Mutations in a minibinder against CutA

The target was the divalent-cation tolerance protein CutA from Verrucomicrobiota.

Target sequence: MKLALTTFATQEEAAAVVRQLLEERVIACGTILPPARSLYVWHGKVEDSTESVVLLKTGASRLDDLRERLLALHPYDTPEFVVLDPETASPAYLAWVRQSCGE

Starting binder: GERRRRERAELRALIQEVFDELVEANRAFRARKARLSSEEARFQLSKEKRALFRKAFRFIMEARDPDYDFEEAKRNLKAILREIRRRIRELQQ

Backbone model:
């Protein structure tokens, strides 16, 4: 399985896209974290934005499909899409993730 | 019952149409941005895309709420579909 981090401007936008990705079976789960502050430098200034971080869980074979669909549906031009590779997962949980994505 | 099931099916179909058109709109926005030399114009176009997507996602969320009025949800989804399609045509000109 793979994890992917992405970020939306609002909880509502995150939920809309996560629900669509679930219906397309390119993810098993999308956890929308509470609103967070993102601080970063942009054009020489420190920006301070409220954003919604999302943790996506998918089968390894669906990662390319997930990337394509997320980029196509995302309001940002260059959305965050950071893949994390779990060292391990319990066998039952891994089986559930794989089945949820059609693996 | 039966009426409610038909209503939910109709809204699901409209929601899918909206997502399909948002994908096409994203493509059209990216193509138009690639033709712009002004950073201000590209920034304005990015703002317009975000606003359009935010509006569409609000109507989708309302339509997925079982307590939201069916006729209003249907009207809003059809209105945003027309708006997205109009914007795609404008971007492609």
């Amino acid at each position: 399985m793979k994890l992917a981090l992405t970020t939306f401007a609002t909880q509502e936008e995150a939920a809309a896209v996560v629900r669509q990705l679930l219906e397309e079976r390119v993810i098993a789960c999308g956890t929308i974290l509470p609103p967070a502050r993102s601080l970063y430098v942009w054009h020489g200034k420190v920006e301070d934005s409220t954003e919604s971080v999302v943790l996506l869980k998918t089968g390894a074979s669906r990662l390319d499909d997930l990337r394509e669909r997320l980029l196509a549906l995302h309001p940002y031009d260059t959305p965050e899409f950071v893949v994390l590779d779990p060292e391990t997962a319990s066998p039952a949980y891994l089986a559930w993730v794989r089945q949820s994505c059609g693996e | 019952g039966e009426r409610r099931r038909r209503e939910r099916a109709e809204l699901r179909a409209l929601i899918q149409e909206v997502f399909d058109e948002l994908v096409e709109a994203n493509r059209a926005f990216r193509a138009r941005k690639a033709r712009l030399s002004s950073e201000e114009a590209r920034f304005q176009l990015s703002k317009e895309k975000r606003a359009l997507f935010r509006k569409a996602f609000r109507f989708i969320m309302e339509a997925r709420d079982p307590d939201y009025d069916f006729e209003e949800a249907k009207r809003n989804l059809k209105a945003i579909l027309r708006e997205i399609r109009r914007r795609i045509r404008e971007l492609q000109q």

All structures and binding effects described here were computed, and none has been checked by experiment.

Round 1 tried R54->Y in the binder's second helix, and the predicted effect was neutral. The arginine had packed against target E13 and formed a salt bridge with it. Tyrosine kept the packing and hydrogen-bonded to target E12 instead, apparently an even trade. The starting design remained the template.

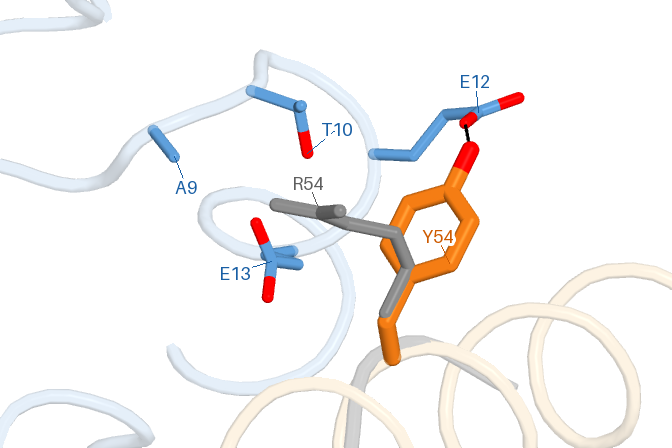
R54->Y near target E12 and E13, with the old side chain in gray, the new one in orange and target residues in blue. Each close-up shows one of several predicted models, with close polar atoms joined by dashes; a bond that most other predictions lack is treated as absent in the text.

In round 2, R3->Q, V23->A and R58->H were together expected to help, and the result became the template. Binder position 3 made no lasting contact either way. V23, in the first helix, had rested on target A72 and L73, which alanine only grazed, while H58 added a hydrogen bond to target E12. Elsewhere, binder D20 paired with target R69 but sat near the like-charged E24, binder Q16 reached that same glutamate, and binder R64 lost its salt bridge to target E23. No single mutation could be credited.

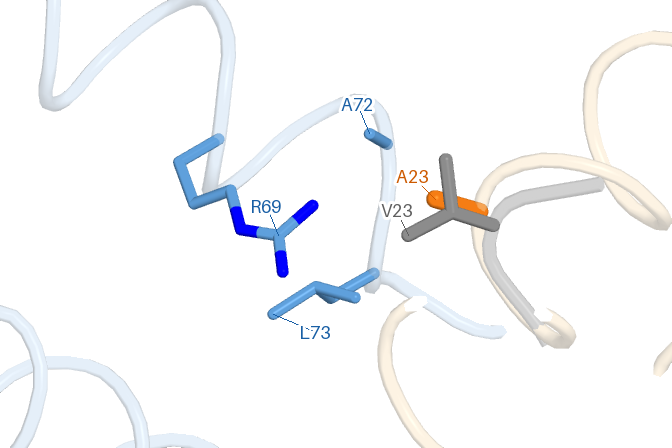
V23->A beside target R69, A72 and L73.

Round 3 made Q16->N in the first helix, which the calculation favored. Glutamine had hydrogen-bonded to target Q20 and E24, whereas the shorter asparagine bonded only to Q20. The contacts did not explain the gain. N16 joined the template.

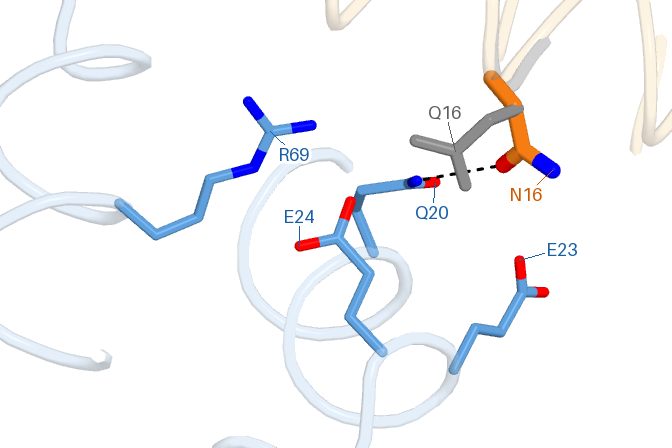
Q16->N near target Q20 and E24.

K49->Y, in round 4, was expected to hurt badly. From the second helix, the lysine had bridged to target D77 and hydrogen-bonded to the backbone of P75 and Y76. Tyrosine still packed on target P75 and found the backbone of H74, but gave up the lysine's polar contacts. This loop probably suited a positive group able to serve both a carboxylate and backbone carbonyls.

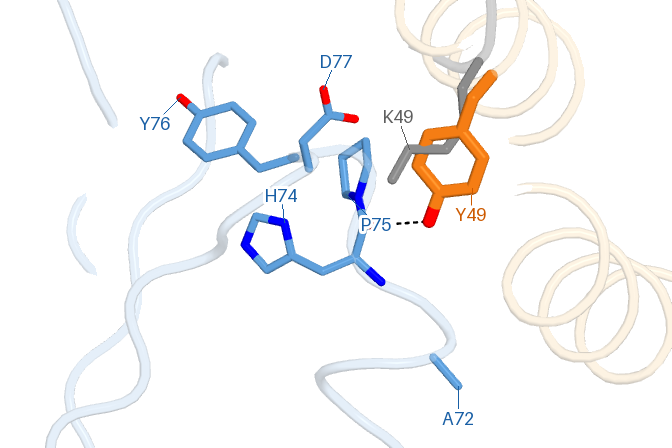
K49->Y at the target loop from H74 to D77.

For K49->F in round 5, the predicted effect was negative. Phenylalanine retained only the packing on target P75, and a new hydrogen bond from binder R30 to the backbone of target Y76 did not compensate. Both aromatic replacements suggested that the charge mattered, and K49 stayed.

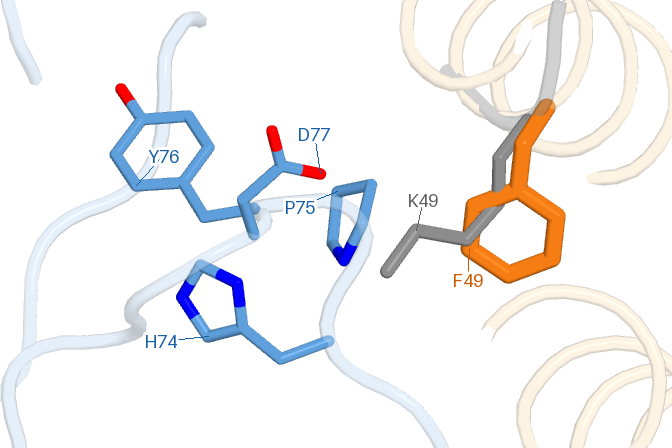
K49->F beside target P75, Y76 and D77.

Round 6 combined D20->S, F57->W and R64->M, and the calculation strongly disfavored the set. In the template, D20 paired with target R69, F57 lay against target E13, A16, V17 and P75, and R64 touched target A16, R19 and Q20. The mutant could not be placed reliably on the target, so its contacts were unknown and the cause unassigned.

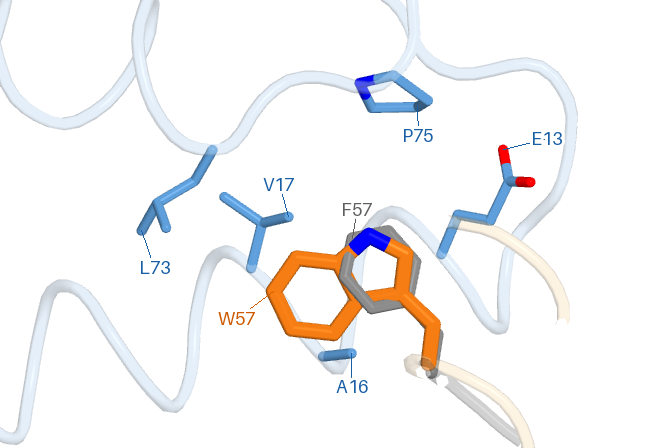
F57->W, one of the three mutations, with target E13, A16, V17 and P75.

Round 7 tested D20->V, which was expected to hurt. The salt bridge to target R69 disappeared and valine made no stable contact in its place, although binder H58 gained packing on target E12. Valine branches close to the backbone and is a poor helix former, which may have been a liability in the first helix. The template kept D20.

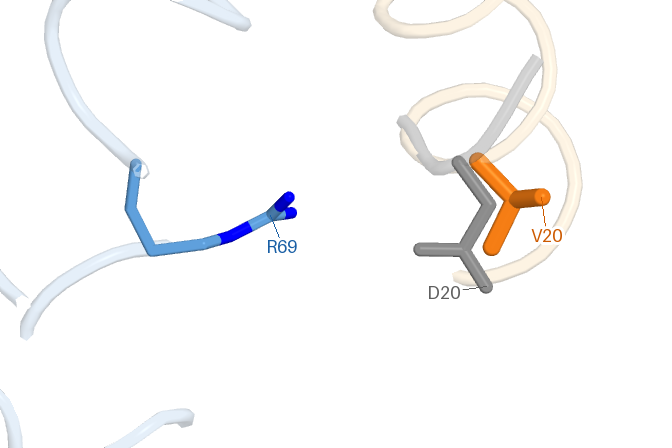
D20->V opposite target R69.

With R64->Y in round 8, the predicted effect was positive. The second-helix arginine had packed on target R19 and hydrogen-bonded to Q20 and the backbone of A16. Tyrosine kept just the packing, but plausibly made a better neighbor for R19 by offering a ring instead of another positive charge. Binder R12 also gained a salt bridge to target E23, and binder R54 and H58 packed on target E13 and E12, respectively. Y64 was carried forward.

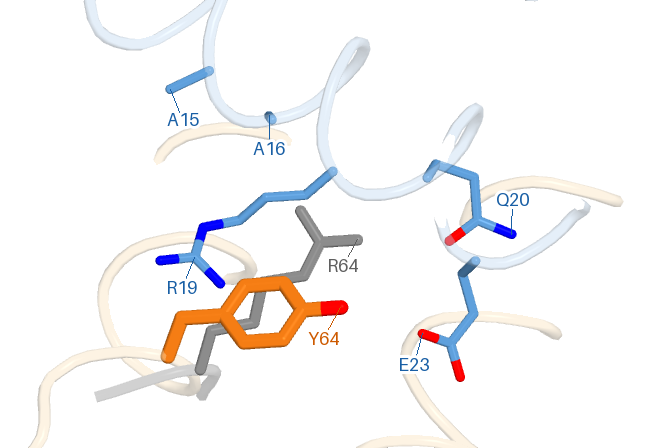
R64->Y near target A16, R19 and Q20.

The calculation disfavored N26->L in round 9. From the first helix, asparagine had hydrogen-bonded to the backbone of target L71 and A72, at the end of a helix where carbonyls often lack partners. Leucine still packed on target A72 but could not supply those bonds. Binder D20, K49 and F53 each lost a contact too, suggesting that the amide helped position the interface.

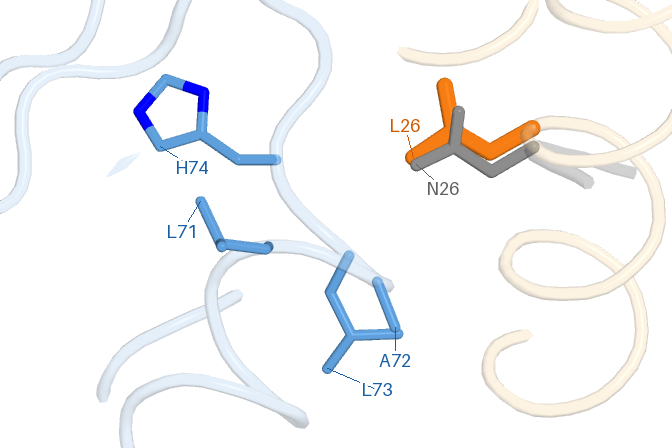
N26->L beside target L71 and A72.

Round 10 brought F19->I, N26->Q and F57->V together, with a strongly negative predicted effect. F19 had covered target A16, Q20 and L73, F57 had covered the neighboring patch, and N26 had held the target backbone. No dependable binding arrangement emerged. Removing two large rings while lengthening the amide may have spoiled the fit, but the contributions could not be separated.

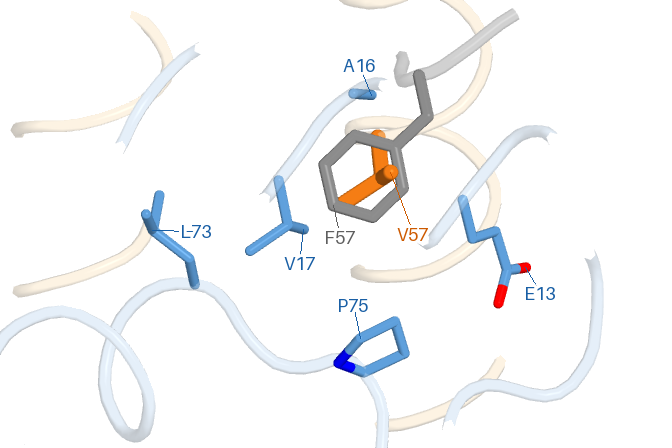
F57->V, one of the three mutations, with target A16, V17 and P75.

In round 11, F57->W alone was strongly disfavored by the calculation. Tryptophan kept the phenylalanine's partners on the target and also reached F8. Binder N26 and R30 gained hydrogen bonds to the target backbone, but F53, R54 and H58, all on the same helix as the mutation, lost packing contacts. The larger ring probably displaced its neighbors, and might also have accounted for round 6.

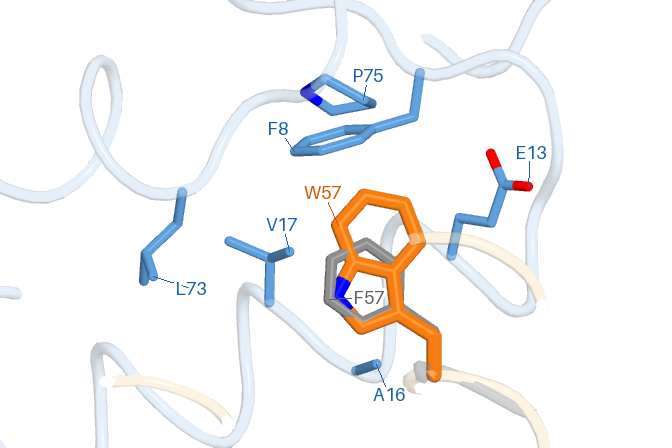
F57->W among target F8, E13, A16, V17 and P75.

R12->H, I60->W and Y64->Q made up round 12 and were expected to hurt considerably. H12 still touched target E23, but without the salt bridge. W60 spread over target A15, A16 and R19, where isoleucine had only brushed A16, while Q64 largely let go of R19. Binder R50, R54 and H58 also lost contacts. Crowding, lost charge or the missing tyrosine ring could each have contributed.

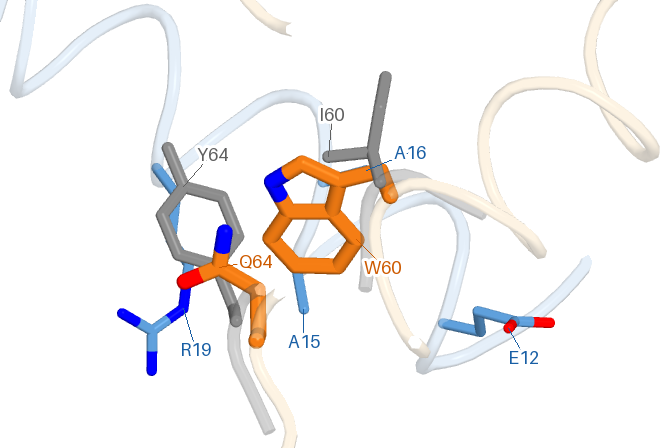
I60->W and Y64->Q near target A15, A16 and R19.

Round 13 introduced F53->W, F57->Y and I60->T in the second helix, and the predicted effect was sharply negative. F53 had packed on target L73, H74 and P75, of which tryptophan retained only P75. Y57 kept the earlier packing, and both new rings hydrogen-bonded to the backbone of target L73. T60, like isoleucine, scarcely met target A16. Binder N26 and R54 each lost a contact. Bulkier, more polar rings may have fitted poorly, though no mutation was tested in isolation.

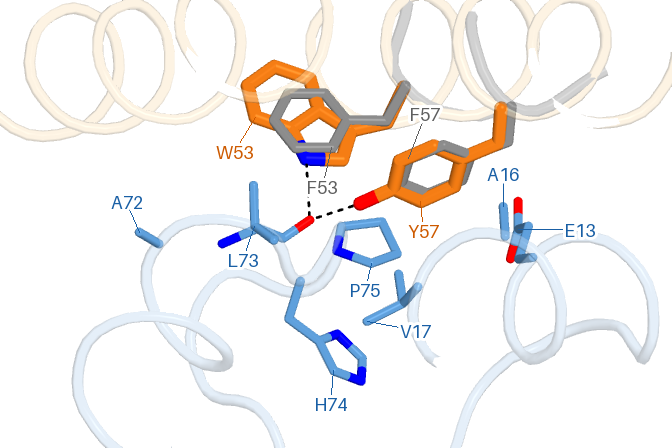
F53->W and F57->Y around target L73, H74 and P75.

A23->L, the mutation of round 14, was expected to hurt. Leucine packed on target A72 and L73, which alanine had hardly reached. Although binder K49 gained a backbone hydrogen bond, N16, F19 and D20 lost their respective contacts with target Q20, A16 and R69. The extra bulk seemed to prop the first helix away, so A23 stayed.

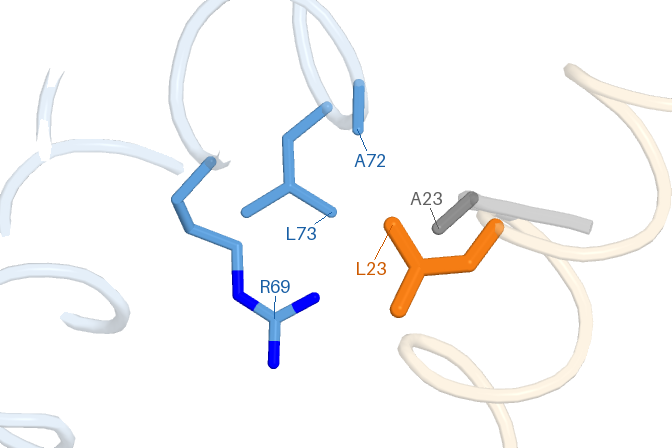
A23->L against target A72 and L73.

Round 15 tried N26->I, and the calculation disfavored it. Isoleucine packed on target A72, L73 and H74 but gave up the backbone hydrogen bonds, and binder D20, K49 and F53 lost the same contacts as in round 9. Broader nonpolar contact apparently could not replace the amide.

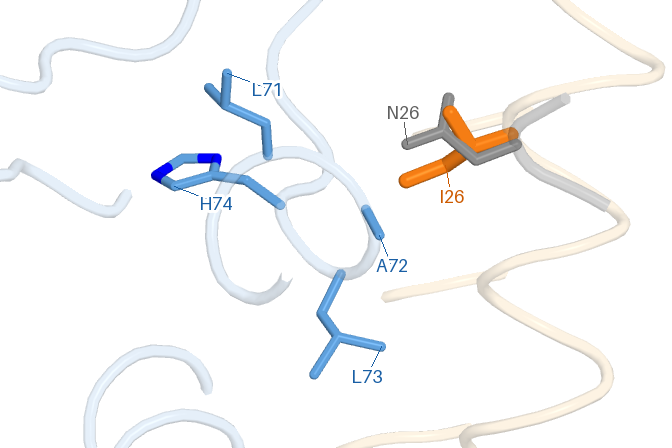
N26->I beside target L71, A72, L73 and H74.

In round 16, D20->A was expected neither to help nor to hurt, and the template was unchanged. Alanine lost the salt bridge to target R69 and made no lasting contact, just as valine had. The bridge therefore seemed dispensable, and valine's penalty more likely came from its shape, since alanine sits comfortably in helices.

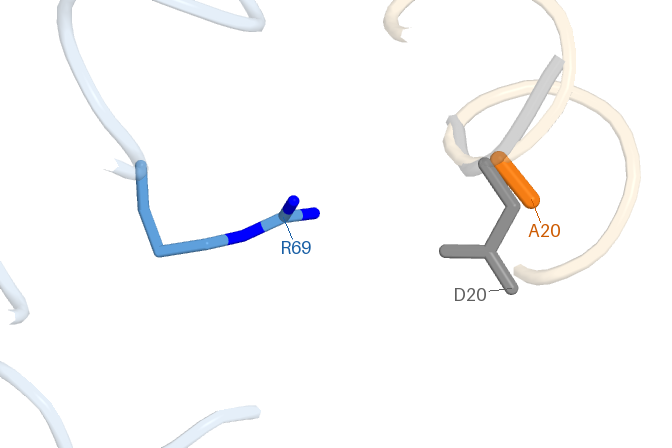
D20->A opposite target R69.

The best design was the template from round 8, carrying R3->Q, Q16->N, V23->A, R58->H and R64->Y. The calculation strongly favored it over the start and modeled its interface with confidence.

Final binder: GEQRRRERAELRALINEVFDELAEANRAFRARKARLSSEEARFQLSKEKRALFRKAFHFIMEAYDPDYDFEEAKRNLKAILREIRRRIRELQQ

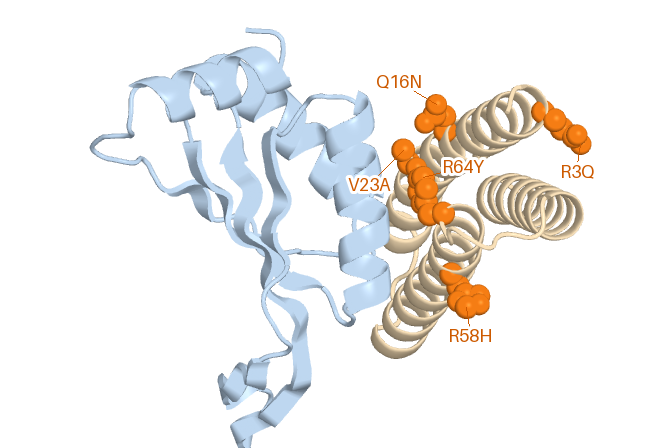
The final complex, with the target in pale blue, the binder in pale orange and the mutated side chains as orange spheres.

Overall, the predictions favored a core of phenylalanines at binder positions 19, 53 and 57, covering target A16, V17, L73 and P75, with the clearest evidence at 57. They favored lysine at binder 49 for target D77 and the nearby backbone, and asparagine at binder 26 for the backbone of target L71 and A72. Around this core, they preferred a small residue at binder 23, asparagine at 16 facing target Q20, and tyrosine at 64 against target R19. The salt bridges from binder 20 and 54 appeared replaceable. The changes they argued against were aromatics at binder 49, nonpolar residues at 26, valine at 20, and extra bulk at 23 or 57, even where it reached more of the target.